Nanobody Design Against an Antibiotic Biosynthesis Monooxygenase

The starting design was a 126-residue nanobody, modelled against an antibiotic biosynthesis monooxygenase from Actinomycetota.

Target: MIMRIWSARTSGDPQAYEQEFGSHVLDALGGLDGCRGAYLLRRSDETGTEFVTLTLFDSLADVRRFAGPDVDAANVSPAARAVLDDVDERVRHYTVVSAPTPP

Starting nanobody: QVQLVESGGGLVQPGGSLRLSCAASGSISSFSYRGWYRQAPGKQRELVAHISTNGYIYYADSVKGRFTISRDNAKNTVYLQMNSLKPEDTAVYYCNERSEQGFIGGYLGGPGDESWGQGTQVTVSS

Structure prediction before any mutation:
């Protein structure tokens, strides 16, 4: 299994970003082939709020179907950038070696 | 790929109403998000409202209770009913459509798949 890790910052309302993820993005993941789910992480500091998304895929091939041939490029759209101050242009992928037993 | 045609903008007095329409043609995914962004002079473009094919709806806090988004699937058209208009609502309103994967990409760090209309001016002045 592959964990895809991406980060971005928002100067806007962090609660709205969290609410849209929980209300819309999690439901939409069901249509994403080879996706097992995602976590949204938050950290706030003096410059704003950083969000990190951890997305679990079955394989790197599944990631390529989602992300395109350059899996490490985020390729964030203008619509998404309209609600983000700073985006990581690069994405990291890790092999899941050990994980907790689901509740 | 997708072509978006907007209509319904104009000049209106405070407290007035306008109805924006966004019709889509061309190749559209079976599931998508369509809605409006707006941009006032000197400001960043902001999301106003969007609706999914399944009927998921989002409104910006600044328009809740005043604006209503709806979808007519038979006409492949999304409507924005704007009531109780304020001078602060003055902007160019752009229709946007995102595929489901394009929408998810904005949260997972992935490619966008989106289309934009030409924009329609809404002016609210006394």
């Amino acid at each position: 299994m592959i964990m895809r890790i991406w980060s971005a910052r928002t100067s806007g309302d962090p609660q709205a970003y969290e609410q849209e993820f929980g209300s819309h993005v999690l439901d939409a993941l069901g249509g994403l082939d080879g996706c097992r789910g995602a976590y949204l992480l938050r950290r706030s500091d003096e410059t704003g709020t950083e969000f990190v998304t951890l997305t679990l895929f079955d394989s790197l091939a599944d990631v390529r179907r989602f992300a395109g041939p350059d899996v490490d490029a985020a390729n964030v759209s203008p619509a998404a950038r309209a609600v983000l101050d700073d985006v990581d242009e690069r994405v990291r992928h890790y092999t899941v070696v050990s994980a907790p037993t689901p509740p | 790929q997708v072509q978006l045609v907007e209509s319904g903008g104009g000049l209106v007095q405070p407290g007035g109403s306008l109805r924006l329409s966004c019709a889509a043609s061309g190749s559209i995914s079976s599931f998508s998000y369509r809605g409006w962004y707006r941009q006032a002079p000197g400001k960043q473009r902001e999301l106003v409202a969007h609706i999914s094919t399944n009927g998921y709806i989002y409104y910006a806090d600044s328009v809740k209770g005043r604006f209503t988004i709806s979808r007519d699937n038979a006409k492949n058209t999304v409507y924005l009913q704007m009531n109780s208009l304020k001078p602060e609502d003055t902007a160019v309103y752009y229709c946007n459509e995102r595929s489901e994967q394009g929408f998810i990409g904005g949260y997972l760090g992935g490619p966008g798949d989106e289309s934009w209309g030409q924009g329609t001016q809404v002016t609210v002045s006394s």

All structures and outcomes described here were computed, and none was measured. Residues are numbered sequentially along each chain, not by an antibody scheme.

The nanobody engaged mainly through CDR3. Its Phe103, Ile104, Tyr107 and Leu108 lay against a largely hydrophobic target surface, including helical Tyr17, Phe21, Val25, Leu29 and Phe66 and strand residues Thr53 and Thr55. The CDR3 backbone formed hydrogen bonds with the target's Arg4, Thr53, Ala74 and Asn75. CDR2 reached the target's Glu20 and His24, while the framework covered its Ala79 and Ala82. Each variant was made from, and compared with, the best design so far, called the incumbent.

1. Tyr56Pro + Ile57Gly + Tyr107His was predicted to diminish binding, and the model found no reliable pose. In CDR2, Tyr56 had rested on the target's His24, which Ile57 only grazed. Tyr107 had lain against the target's Tyr17, Phe21 and Val25, a site that may suit the smaller, more polar histidine poorly. The starting design was retained.

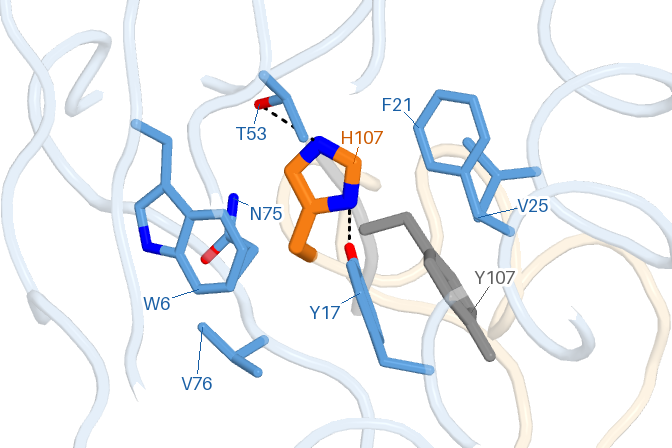
Tyr107His near target Tyr17, Phe21 and Val25, with the old side chain gray, the new one orange and target residues blue. Throughout, dashed lines are the polar contacts of just the one model drawn; the text counts only contacts that most of the models share.

2. Gly106Val + Gly112Ala was expected to reduce affinity, leaving the incumbent in place. Within CDR3, Gly106 had only skimmed the target near Tyr17 and Ala80, and Gly112 had made a backbone hydrogen bond with the target's Asn75. Replacing glycines restricts a loop, but without a dependable pose neither mutation could be singled out.

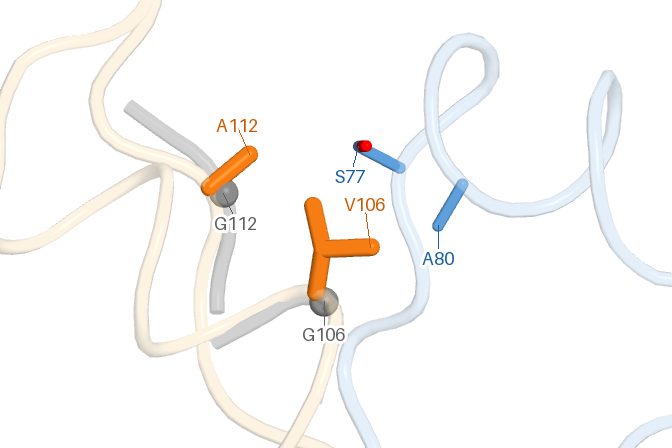
Gly106Val + Gly112Ala beside target Ser77 and Ala80.

3. Arg98Leu + Phe103Tyr + Gly106Val was predicted to boost binding greatly and became the incumbent. Leu98 kept arginine's contact with the target's Ala79, without placing a charge beside that nonpolar residue. Tyr103 stayed on the target's Val25, added packing against His24 and hydrogen-bonded to Glu20. Val106 settled against the target's Ala79 and Ala80. Better coverage of these alanines plausibly helped, though the credit belonged to the set, and valine at 106 had also appeared in the preceding variant.

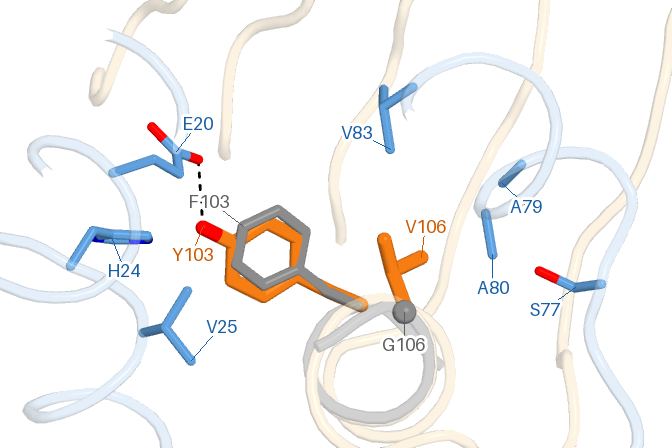
Phe103Tyr + Gly106Val with target Glu20, His24, Val25, Ala79 and Ala80.

4. Tyr33Lys + Tyr56Gly was expected to reduce affinity sharply and was discarded. Tyr33 in CDR1 had packed against and hydrogen-bonded to the target's His24, whereas lysine formed a salt bridge with Glu20. Gly56 gave up tyrosine's packing on both target residues and its hydrogen bond to Glu20. The new charge pair apparently could not make up for two lost rings.

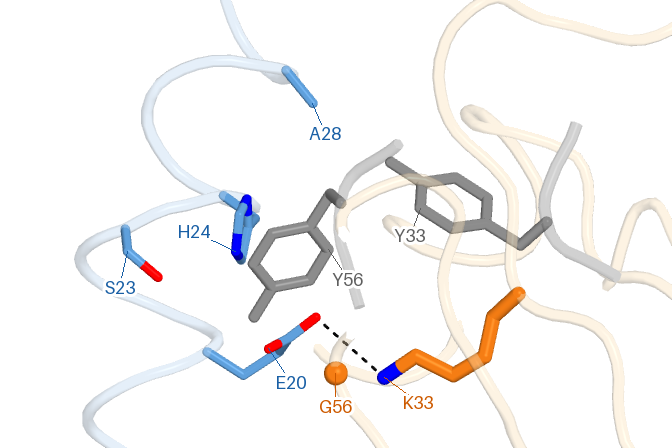
Tyr33Lys + Tyr56Gly near target Glu20 and His24.

5. With Tyr103Phe + Val106Phe, the nanobody was less likely to bind, by the model, and the incumbent stood. Phe103 kept its packing but lacked the hydroxyl that had bonded to the target's Glu20. Phe106 reached further than valine, adding the target's Tyr17 and Val83, while framework hydrogen bonds to the target backbone disappeared. A larger side chain touched more of the target without improving the prediction.

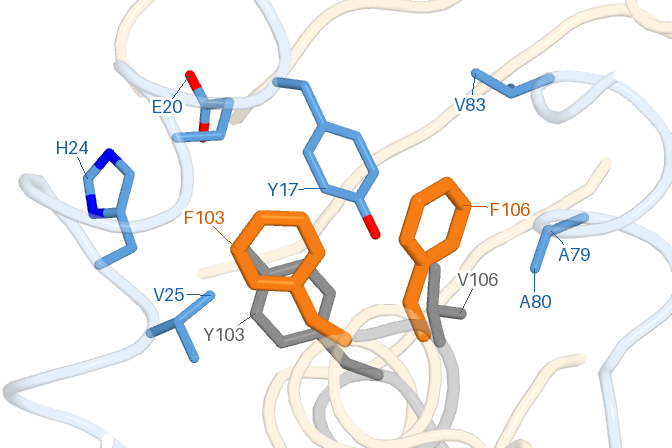
Val106Phe + Tyr103Phe among target Tyr17, Glu20, His24, Ala80 and Val83.

6. Ile104Val + Gly109Tyr was predicted to diminish binding severely; it yielded no credible pose and was dropped. Ile104 had fitted against the target's Ala28, Leu29 and Phe66, and valine offered one carbon less. Gly109 had bonded through its backbone to the target's Arg4, an arrangement that a bulky ring may have disturbed.

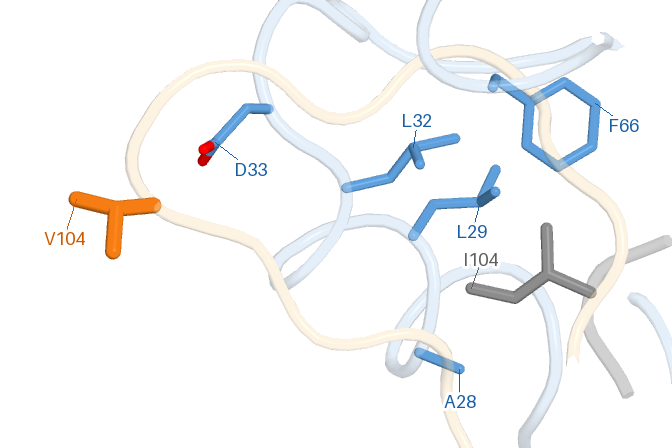
Ile104Val, laid onto the earlier pose, near target Ala28, Leu29 and Phe66.

7. Tyr56Gly + Tyr58Asp + Gly112Ser was expected to reduce affinity and was not kept. Gly56 again forfeited tyrosine's contacts with the target's Glu20 and His24. Asp58 made no lasting contact and put a negative charge where tyrosine had brushed the target's acidic Glu20. Ser112 merely grazed the target's Ser77. The stripped CDR2 surface was a likely cause.

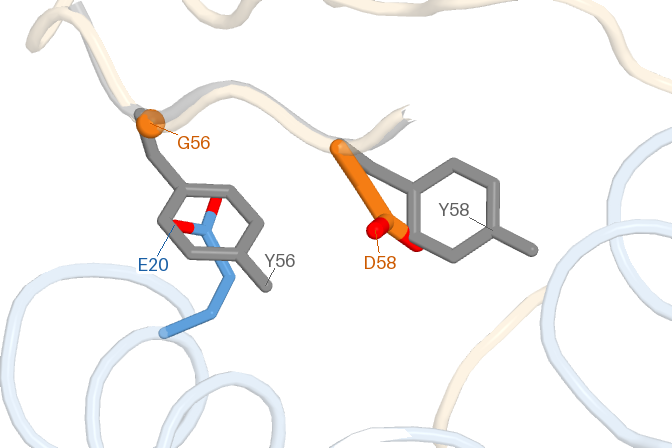
Tyr56Gly + Tyr58Asp near target Glu20, with the old binder laid onto the new pose.

8. Glu100Pro + Leu108Met + Gly109Asn left the nanobody far less likely to bind, by the model, and was rejected. Glu100 had been peripheral, but Leu108 had nestled against the target's Leu29, Thr53, Thr55 and Phe66, and the backbones of both Leu108 and Gly109 had bonded to the target's Arg4. No reliable pose emerged, perhaps because the mutations altered the loop shape supporting those bonds.

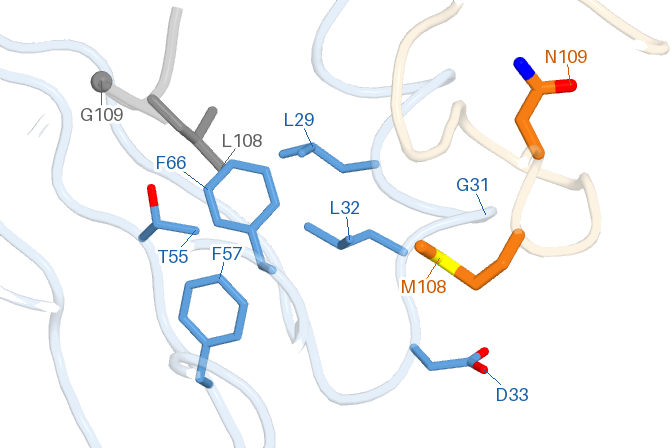
Leu108Met + Gly109Asn, laid onto the earlier pose, near target Leu29, Thr55, Phe57 and Phe66.

9. For Tyr58Asn + Tyr107Leu + Leu108Phe, a large loss of affinity was expected, so the incumbent remained. Tyr58 had contributed little direct contact. The CDR3 mutations removed the ring beside the target's Phe21 and Val25 and introduced one beside its Leu29 and Thr55. The model could not place this variant with confidence, suggesting that shape mattered as well as hydrophobicity.

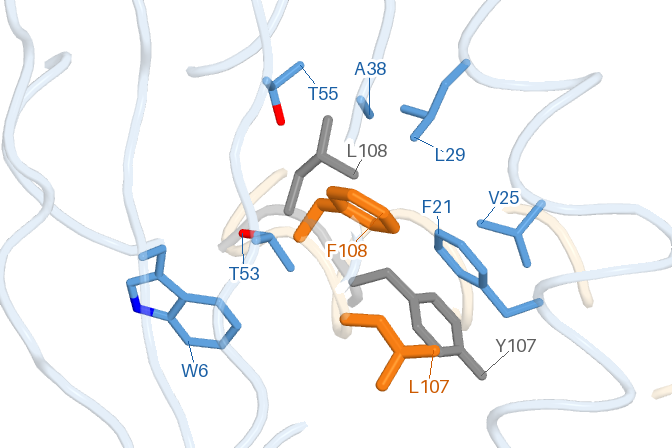
Leu108Phe + Tyr107Leu among target Phe21, Val25, Leu29, Thr53 and Thr55.

10. Tyr33Leu + Gln101Leu + Gly105Glu was predicted to diminish binding markedly and was set aside, with no trustworthy pose. The leucines could not reproduce the side-chain hydrogen bonds from Tyr33 to the target's His24 and from Gln101 to the backbone of its Phe66. Glu105 also brought a charge near that nonpolar ring. Any of these could have contributed.

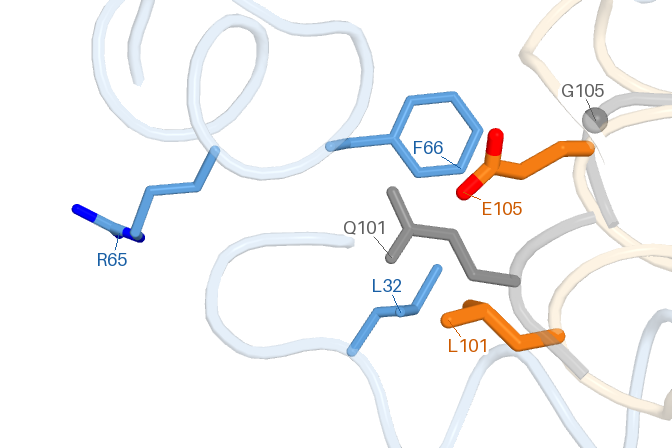
Gln101Leu + Gly105Glu near target Leu32, Arg65 and Phe66.

11. The model judged Tyr58Arg + Tyr103Phe + Tyr107Leu much less likely to bind, and it was not adopted. Arg58 replaced a marginal contact, Phe103 lacked the hydroxyl for the target's Glu20, and Leu107 removed the ring from the target's Tyr17 and Phe21. Both variants carrying Leu107 lacked a convincing pose, hinting that this site preferred an aromatic residue.

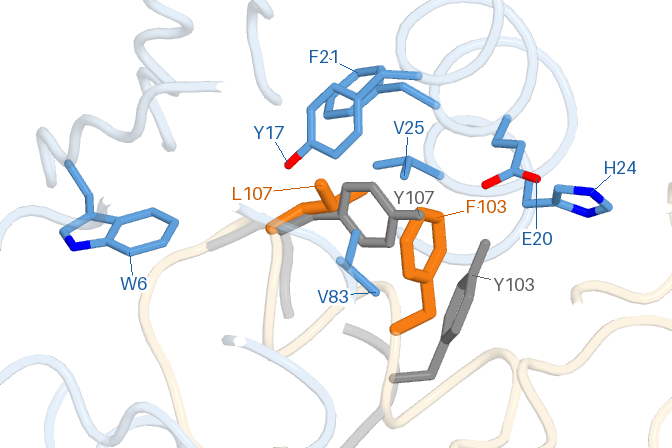
Tyr107Leu + Tyr103Phe with target Tyr17, Glu20, Phe21, His24 and Val25.

12. Tyr103His + Val106Thr + Tyr107Arg was expected to reduce affinity greatly, and the incumbent again stood. All three positions became more polar where they had packed on the target, notably against its Phe21, Val25, Ala79 and Ala80. Burying arginine's charge there would probably be costly, although no reliable pose was available to show it.

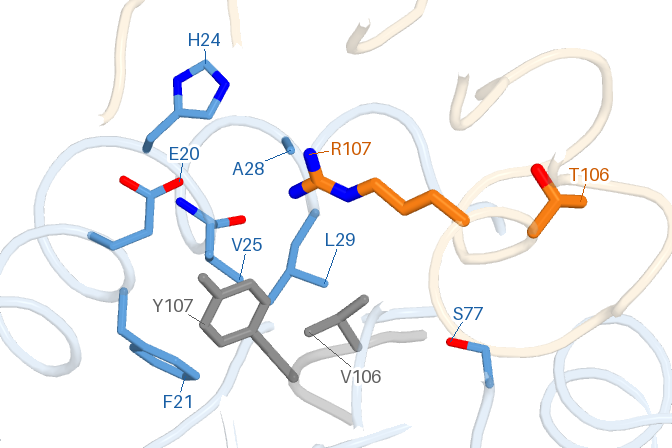
Tyr107Arg + Val106Thr, laid onto the earlier pose, near target Glu20, Phe21, Val25 and Ser77.

13. Ile57Thr + Gly112Ala was expected to enhance affinity and became the incumbent. Position 57 had no stable target contact before or after. Whereas Gly112 had been only loosely engaged, alanine made a backbone hydrogen bond with the target's Asn75 and packed on Ser77, perhaps steadying the loop. Elsewhere, the nanobody's Phe31 replaced Tyr33 against the target's His24. Ala112 had also appeared in variant 2, so any benefit seemed to depend on the surrounding sequence.

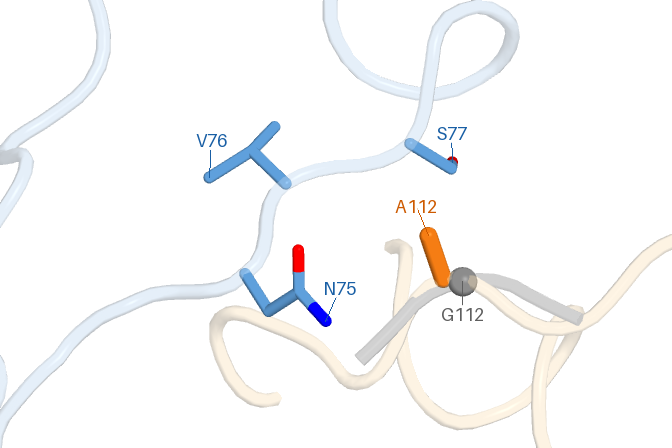
Gly112Ala beside target Asn75, Val76 and Ser77.

14. Phe31Asn + Tyr58Asn + Tyr107Phe was predicted to boost binding and was carried forward. Asn31 preserved the packing on the target's His24 and added a hydrogen bond to it. Asn58 exchanged contact with the target's Val83 for a hydrogen bond to the Ala82 backbone. Phe107 lost a hydrogen bond to the backbone of the target's Tyr17, but still packed on Tyr17, Phe21 and Val25 and kept its backbone bond to the target's Thr53. The hydroxyl thus appeared dispensable when the six-membered ring remained.

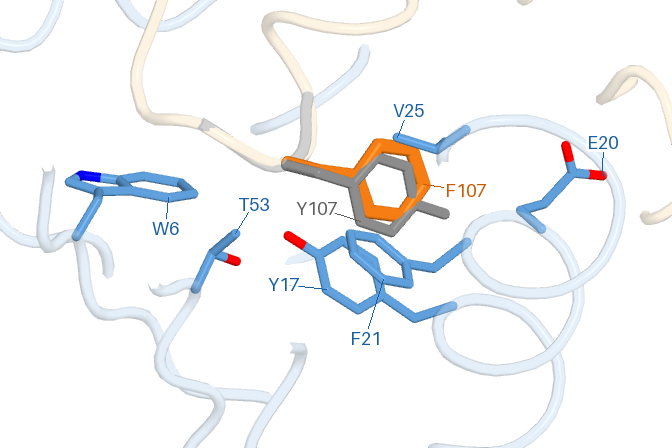
Tyr107Phe among target Trp6, Tyr17, Phe21, Val25 and Thr53.

15. Asn31Ser + Gly55Glu + Glu100Ser was less likely to bind, by the model, and was not kept. Ser31, probably too short, lost asparagine's hydrogen bond and scarcely reached the target's His24. Neither Glu55 nor Ser100 held a contact, and the former added negative charge where glycine had approached the target's Glu20.

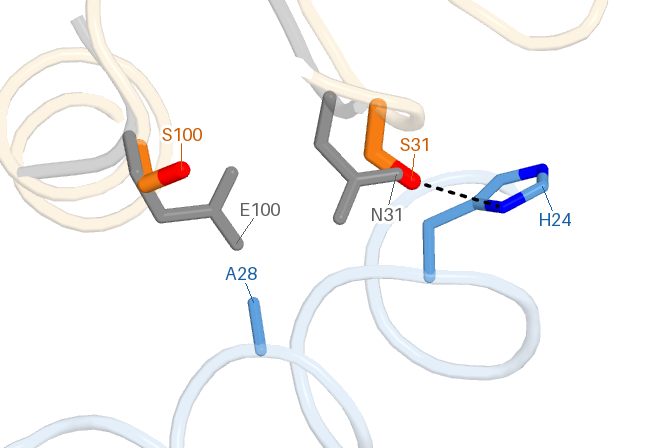
Asn31Ser + Glu100Ser near target His24 and Ala28.

16. Ser52Thr + Tyr56Asp + Leu98Ile was predicted to diminish binding substantially, leaving the incumbent unchanged. Ser52 had hydrogen-bonded to the target's Glu20, while Tyr56 had covered its Ala16 and Gln19 and bonded to the latter. The nanobody shifted, bringing both replacements against the target's His24, and Ile98 all but lost the target's Ala79. Repulsion between Asp56 and the target's Glu20 may have encouraged the move.

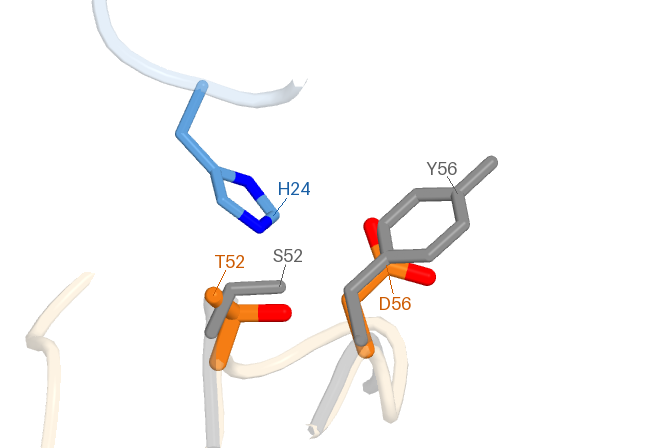
Tyr56Asp + Ser52Thr near target His24, with the old binder laid onto the new pose.

17. Asn58Ser + Gly109Phe was expected to reduce affinity steeply; it had no dependable pose and was discarded. Serine shortened the side chain that had bonded to the backbone of the target's Ala82. Gly109 had made backbone bonds to the target's Arg4 and Asn75. Every variant replacing this glycine lost its pose, suggesting a need for its small size or flexibility, though none changed it alone.

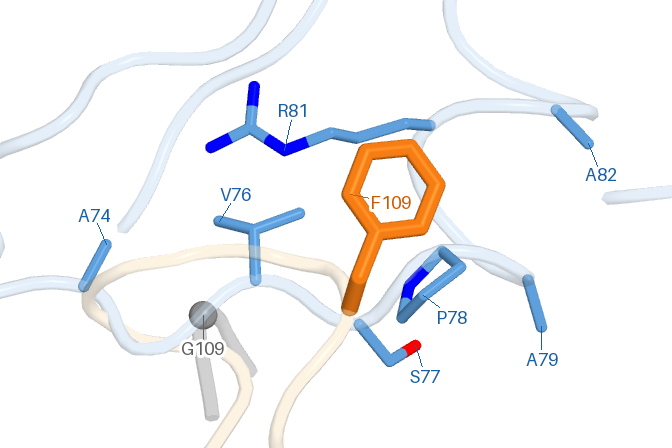
Gly109Phe, laid onto the earlier pose, near target Ala74, Val76, Ser77 and Pro78.

Variant 14 was the best design overall, with a confidently modelled interface and much better predicted binding than the start. It carried Phe31Asn + Ile57Thr + Tyr58Asn + Arg98Leu + Phe103Tyr + Gly106Val + Tyr107Phe + Gly112Ala.

Final nanobody: QVQLVESGGGLVQPGGSLRLSCAASGSISSNSYRGWYRQAPGKQRELVAHISTNGYTNYADSVKGRFTISRDNAKNTVYLQMNSLKPEDTAVYYCNELSEQGYIGVFLGGPADESWGQGTQVTVSS

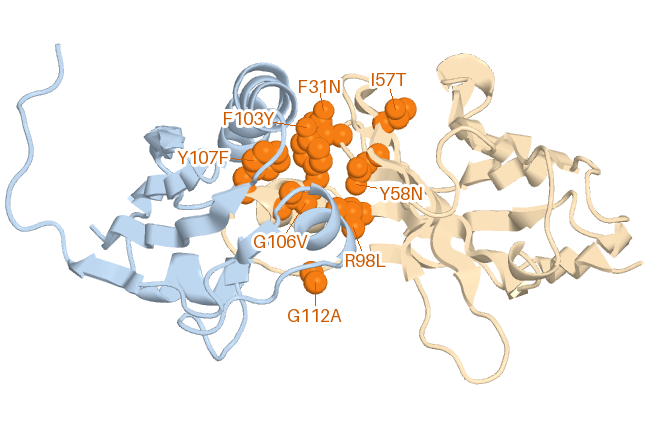
The final complex, with the target pale blue, the nanobody pale orange and side chains differing from the start as orange spheres.

For this target, the predictions favored a closely fitted, hydrophobic CDR3: phenylalanine or tyrosine at 107 against the target's Tyr17, Phe21 and Val25, with Ile104 and Leu108 beside its Phe66. Leu98 and Val106 suited the target's Ala79 and Ala80, while Gly109 and Ala112 accommodated backbone bonds to its Arg4 and Asn75. At the polar edge, they favored uncharged hydrogen-bonding partners: Ser52 and Tyr103 for the target's Glu20, Asn31 for its His24, Tyr56 for its Gln19 and Asn58 for its Ala82 backbone.

Because mutations were always combined, these preferences remain inferences. The predictions argued against replacing Gly109, removing the ring at 56, putting leucine, histidine or arginine at 107, enlarging Val106 to phenylalanine, and adding acidic side chains to CDR2 near the target's Glu20.